Q: A tryptophan in a loop marks the site of interest on the target, a DUF1810 family protein from Rhodobacterales. The target's sequence is MPEPDPDSGPDSGPASDPDSGLARFRAAQDRIWPAPLEELRAGRKTSHWMWFVLPQLRGLGRSPAAVFYGIGDAAEARAYLADPVLRRRLLDCAAALLGHRNRAAADILGPVDALKLRSSATLFARAAGGTDPAAAAAMRAILDAFFDGRPCPETLARLG

The starting design is a helical minibinder of 92 residues: VETEEEIYDKFFDEMMEVHEKYDKQLHEVFQKLEEAKRQGADGAALQALKRRYYQLADEQDAEEEEALLRYRREMEEARDEEDEEERRRRRR

Predicted starting complex, target first:
């Protein structure tokens, strides 16, 4: 009989997982805001901010930075949208991107970060669900404009 | 001594410096690869440039991991010290 994963259970506090908590996103964003929004409005990402401004579900990116800023699960994605600052910034970035919907996402973000956008929009469309219709609509609009309405299959598979 | 905010800021600065350092080098190798393809370079030359690209990416991952491990250690120590201080205050 296989034993349970030792990483589960009561070890989930801050001391056992310093990579948790929405503060990591706020702290990173506050250091460089509003540069990401300005870059997106101009139609070209020129600095490094993708993993903490348009985060994706943990496990999709392999680098240590991608793991650290990965959204841990659906509950954290919902908590992200419940934070008024993070929500506003996410939706402002979505609106800025949609101002360039006649261009390929890869021309705005580069090819790797365009894939992260698809993953991020899929995650937050699902997390918003019926409880945050404006956020859900914005994220679905990103998928429609840039990805033929097709969500990231790896994100959906991990969300179940 | 260091606050959690100071520990995070140091880690963030280290991560941004690593990314900037390797972004320039990866960009240069990518440009060389595209130029070599355009000039019809043979497969061995193209493969050597591809290997150099992946080697740089692995070096970047290693530097990021070192920064992250340092951050985790320092943050855990700061939180343990803060918890110990809080217990002392509750006993007054």
């Amino acid at each position: 009989m296989p034993e349970p994963d030792p990483d589960s259970g009561p070890d989930s506090g801050p001391a056992s997982d310093p990579d948790s908590g929405l503060a990591r996103f706020r702290a990173a964003q506050d250091r460089i805001w509003p540069a990401p929004l300005e870059e997106l409005r101009a139609g070209r990402k020129t600095s490094h901010w993708m993993w903490f401004v348009l985060p994706q579900l943990r496990g999709l990116g392999r680098s240590p930075a991608a793991v650290f800023y990965g959204i841990g699960d659906a509950a954290e994605a919902r908590a992200y949208l419940a934070d008024p600052v993070l929500r506003r910034r996410l939706l402002d970035c979505a609106a800025a991107l949609l101002g360039h919907r006649n261009r390929a996402a890869a021309d705005i973000l580069g090819p790797v970060d365009a894939l992260k956008l698809r993953s991020s929009a899929t995650l937050f469309a699902r997390a918003a669900g019926g409880t945050d219709p404006a956020a859900a609509a914005a994220m679905r609009a990103i998928l429609d404009a840039f990805f033929d309405g097709r969500p990231c299959p790896e994100t959906l598979a991990r969300l179940g | 001594v260091e606050t959690e905010e100071e520990i995070y800021d140091k880690f963030f600065d280290e991560m941004m410096e690593v990314h900037e350092k390797y972004d320039k080098q990866l960009h240069e190798v990518f440009q060389k690869l595209e130029e070599a393809k355009r000039q019809g370079a043979d497969g061995a030359a193209l493969q050597a440039l591809k290997r150099r690209y992946y080697q740089l990416a692995d070096e970047q991952d290693a530097e990021e991991e070192e920064a992250l491990l340092r951050y985790r250690r320092e943050m855990e120590e700061a939180r343990d010290e803060e918890d110990e201080e809080e217990r002392r205050r509750r006993r007054r």

How do the two meet?

A: Every structure and outcome here is a computed prediction, and none is a laboratory measurement. On the binder's first helix, Y8 and F12 lie against the target helix running through R24, A28 and R31, while D9 and D13 form salt bridges with R31. Farther along, the binder's H19 rests on that tryptophan, W51. The second helix covers the target's P64, F68 and P18.

Q: What comes of swapping the binder's H to D at position 19, E to Q at position 64 and R to K at position 72?

A: Computed binding goes down. D19 still meets the target's W51 and adds a hydrogen bond to H48, Q64 keeps the glutamate's contacts, and K72 lets go of the target's P18. Losing that contact, or the ring beside W51, may be the cost.

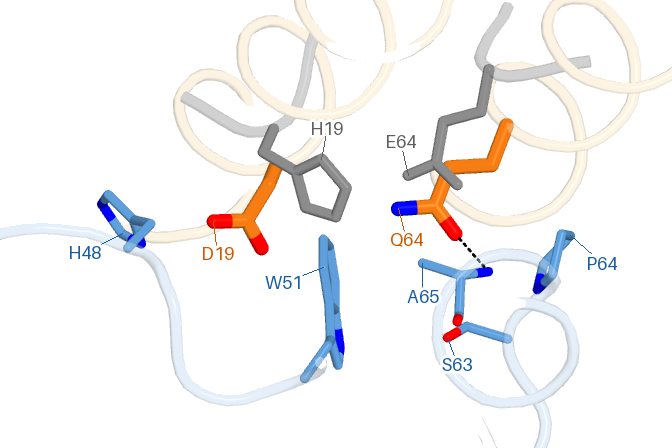
E to Q at position 64 and H to D at position 19 are shown near the target's H48, W51, P64 and A65, with old side chains gray, new ones orange and target residues blue. Here and below, any dashes link polar atoms that lie close in one sampled model; a bond that most other predictions lack is treated as absent in the text.

Q: How about F to H at position 12, E to Q at position 65 and E to R at position 76?

A: This variant ranks far worse than the start and cannot be placed reliably on the target. F12 normally nestles among the target's A28, R31 and F52, whereas the two glutamates make little or no contact. A more polar ring in that niche is the likeliest culprit, though the swap is not tested alone.

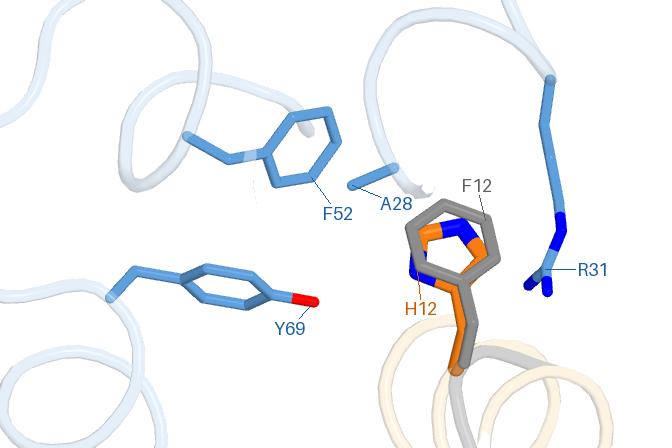
F to H at position 12 is shown among the target's A28, R31, F52 and Y69.

Q: And D to S at position 13, M to Y at position 15 and E to Y at position 65?

A: It scores far below the start, again with no trustworthy bound arrangement. Serine cannot reproduce D13's salt bridge to the target's R31, and tyrosine may be too bulky where M15 meets the target's A65. Both ideas rest on the old contacts only.

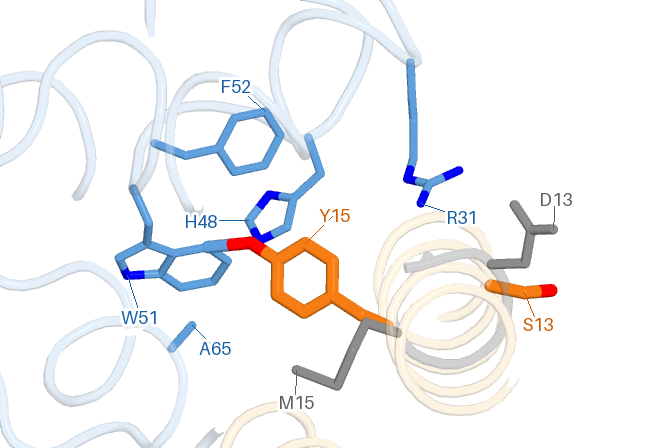
M to Y at position 15 and D to S at position 13 appear with the target's R31, H48, W51, F52 and A65.

Q: What does E to A at position 76 do, on the second helix?

A: Computed binding is about unchanged. Neither side chain has a lasting contact with the target in this pose.

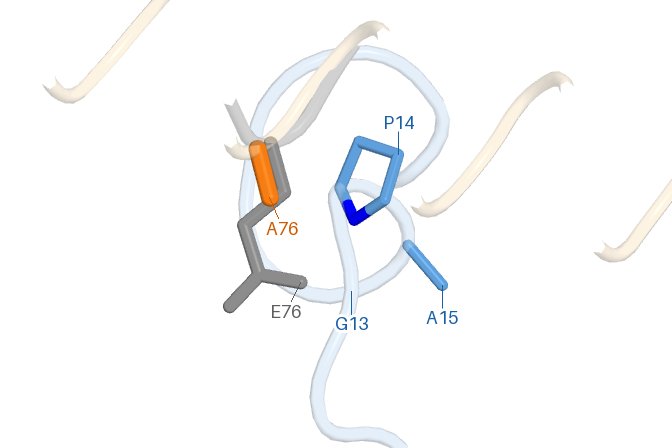
E to A at position 76 is drawn with the target's G13, P14 and A15.

Q: What about E to Q at position 64 by itself?

A: It ranks about level with the start, which remains the current lead. The amide, like the acid, lies on the target's P64 and hydrogen bonds to the backbone of A65. Contacts appear elsewhere, including a hydrogen bond from the binder's H19 to the target's H48, without evident benefit. The first variant's loss therefore probably involves position 19 or 72.

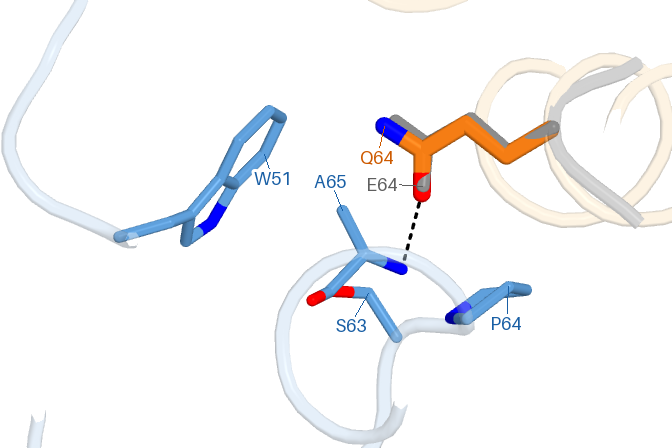
E to Q at position 64 is shown with the target's W51, S63, P64 and A65.

Q: Suppose the swaps are Y to L at position 8, E to T at position 64 and R to I at position 79?

A: Computed binding goes up, and this becomes the current lead, with all three swaps carried forward. L8 gives up the tyrosine's hydrogen bonds to the target's Y69 and R24 backbone, and sits against A23, R24 and A27. T64 keeps the target's P64 but loses the bond to A65, and I79 settles on the target's S16, where the arginine only grazes P18.

The binder also shifts: its M15 moves from the target's A65 to W51 and Y69, and its D23 gains a hydrogen bond to H48. Better nonpolar packing may outweigh the lost bonds, but no single swap can take the credit.

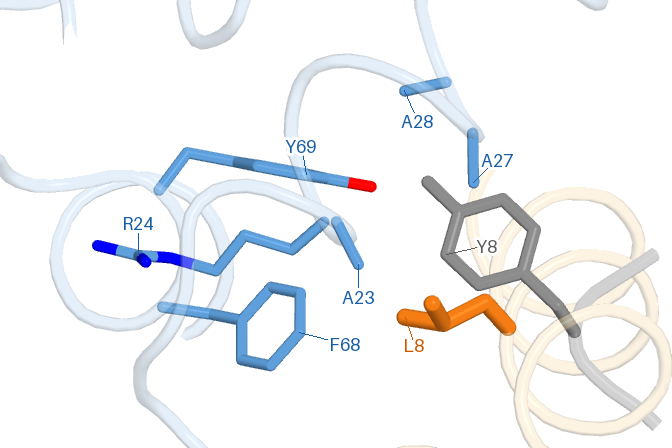
Y to L at position 8 appears with the target's A23, R24, A27, A28, F68 and Y69.

Q: From there, what follows M to V at position 15, D to M at position 61 and R to F at position 90?

A: The variant ranks far worse than the current lead. V15 keeps the target's W51 but no longer reaches Y69, and M61 merely brushes the target's S63 and P64, where the aspartate sits closely. F90 makes no lasting contact. A short, branched residue in the first helix and looser packing at 61 could both contribute.

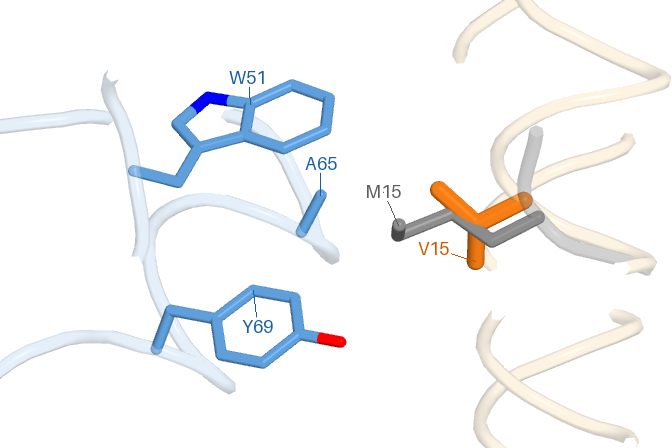
M to V at position 15 is shown with the target's W51, A65 and Y69.

Q: How does E to H at position 65 fare?

A: It scores about the same, so it is not kept. Histidine rests on the target's P64, which glutamate only skims, but the added contact seems to be worth little.

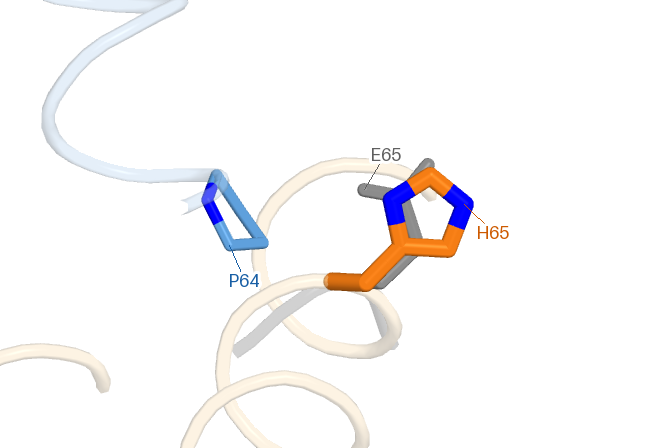
E to H at position 65 is drawn beside the target's P64.

Q: What of D to A at position 61, R to K at position 72 and E to A at position 76?

A: Computed binding goes down sharply. In the current lead, R72 lies on the target's P18 and forms a salt bridge with D19, and E76 also meets P18. Those contacts vanish as the pose shifts and K72 hydrogen bonds to the target's S16. A61 keeps the target's P64 but loses S63. Lysine preserves the charge, so arginine's reach and flat end may matter, although the other swaps could share the blame.

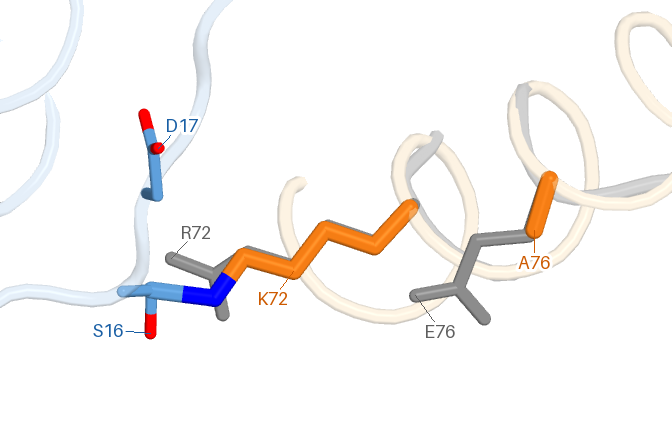
R to K at position 72 and E to A at position 76 appear near the target's S16 and D17, with the old binder laid onto the new pose.

Q: And F to L at position 11, Y to R at position 71 and I to W at position 79?

A: That scores below the current lead. L11 still meets the target's F68, and W79 its S16. R71, however, loses the tyrosine's packing on the target's P18 and F68, along with its hydrogen bond to the P18 backbone. The pose shifts too, taking the binder's M15 off W51. The missing tyrosine is a plausible cause, though not an isolated one.

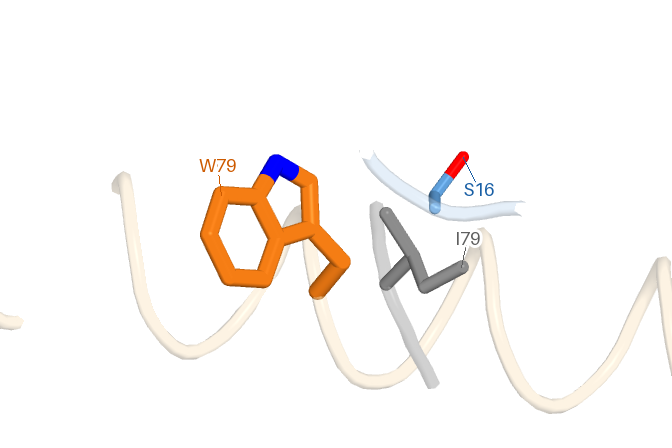
I to W at position 79 is shown beside the target's S16.

Q: What happens with R to L at position 91, near the binder's end?

A: The ranking hardly moves. Neither residue holds a contact with the target, and the arginine stays.

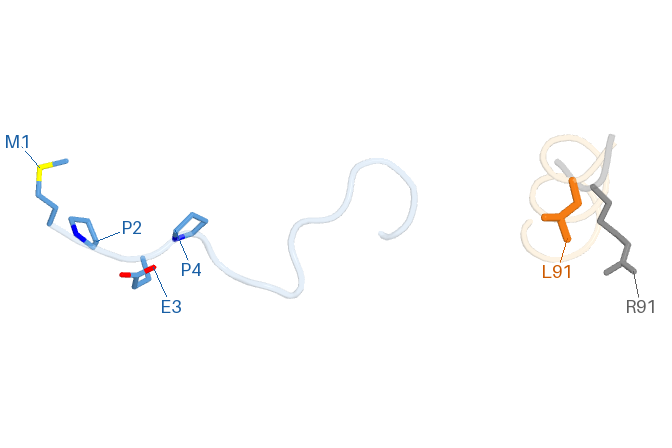
R to L at position 91 is drawn with the target's M1, P2, E3 and P4.

Q: How about M to W at position 15, H to F at position 19 and E to W at position 65?

A: This one ranks worse. Each ring reaches more of the target: W15 adds F52 and A65, F19 adds H48, and W65 lies on P64 and V67. The binder's I79 does leave S16, but the contacts do not clearly explain the drop.

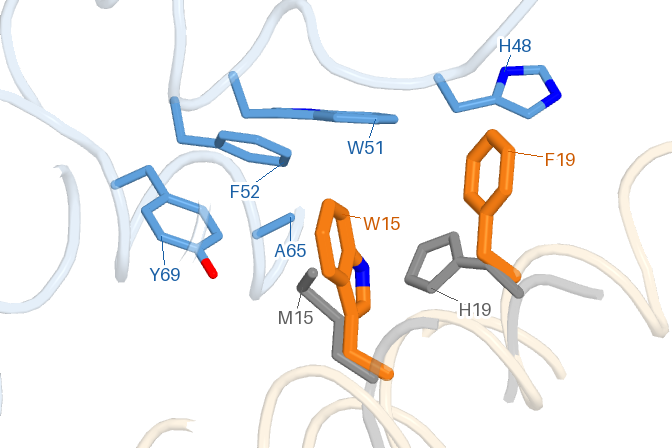
M to W at position 15 and H to F at position 19 appear among the target's H48, W51, F52, A65 and Y69.

Q: What does D to Y at position 9 do, on the first helix?

A: It scores above the current lead and takes its place. The aspartate's salt bridge and backbone hydrogen bond with the target's R31 are gone, and tyrosine lies against both A27 and R31. The gain belongs to this swap alone, perhaps because the ring covers the alanine and the arginine's nonpolar stem while the binder's D13 still pairs with the charge.

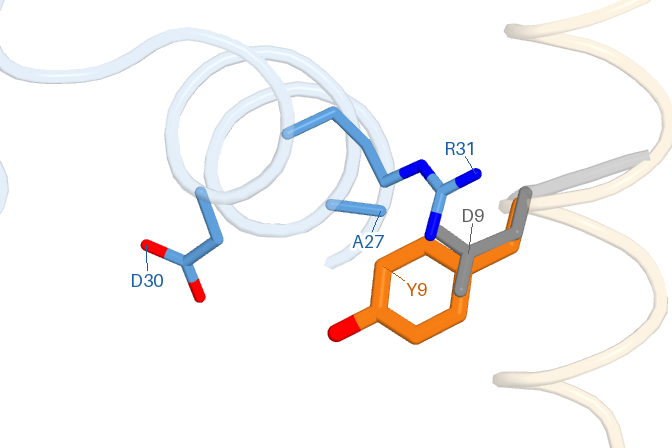
D to Y at position 9 is shown with the target's A27, D30 and R31.

Q: And E to D at position 85?

A: Computed binding holds about steady, and the swap is dropped. This second-helix acid has no stable target contact at either length.

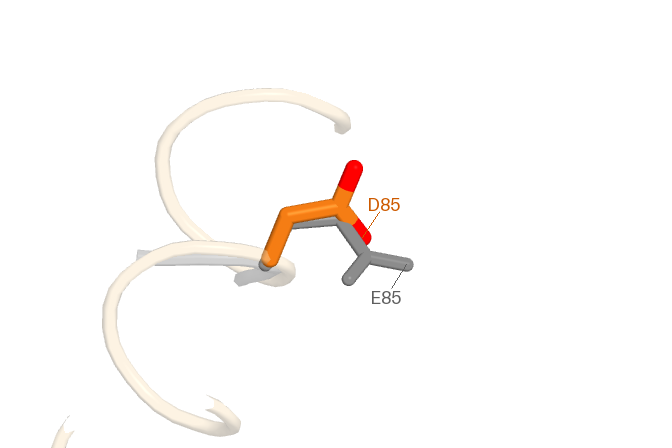
E to D at position 85 is shown with no target residue close enough to draw.

Q: What about H to N at position 27?

A: It roughly ties with the current lead, which stays. Neither side chain engages the target from this part of the first helix.

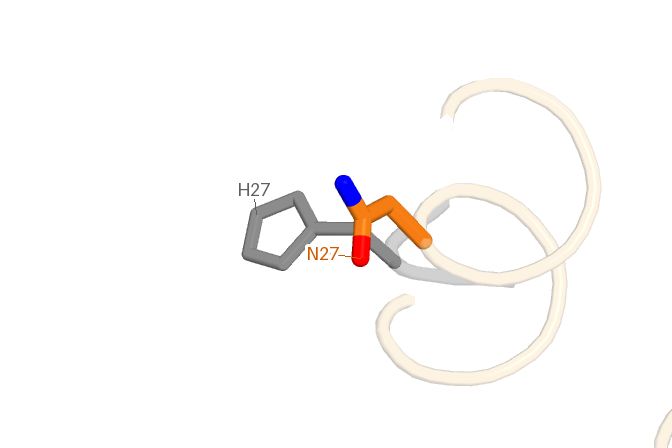
H to N at position 27 appears without any target residue near enough to include.

Q: Which design is best overall?

A: The one combining Y to L at position 8, D to Y at position 9, E to T at position 64 and R to I at position 79. It ranks far better than the start, and its interface is predicted with confidence. Its sequence is VETEEEILYKFFDEMMEVHEKYDKQLHEVFQKLEEAKRQGADGAALQALKRRYYQLADEQDAETEEALLRYRREMEEAIDEEDEEERRRRRR

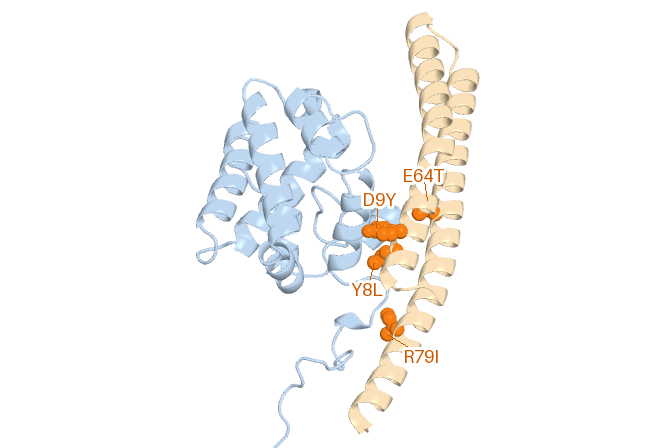
The whole final complex has the target in pale blue, the binder in pale orange and the side chains that differ from the start as orange spheres.

Q: So what does this target want from a binder?

A: On the first helix, the predictions favor leucine at 8 and aromatic rings at 9 and 12 against the target's helix from A23 to I32, with an acid at 13 for R31. They also favor flexible methionine at 15 against the target's W51 and Y69, with the binder's H19 and D23 meeting W51 and H48. On the second helix, they favor D61 and T64 at the target's P64, tyrosine at 71 spanning P18 and F68, and arginine at 72 paired with D19.

Much of this is inferred from grouped swaps. With that caution, the predictions argue against a polar ring at 12, valine or large aromatics at 15, lysine at 72, and giving up D61 or Y71. Single swaps away from the interface change little, and extra contacts do not by themselves raise computed binding.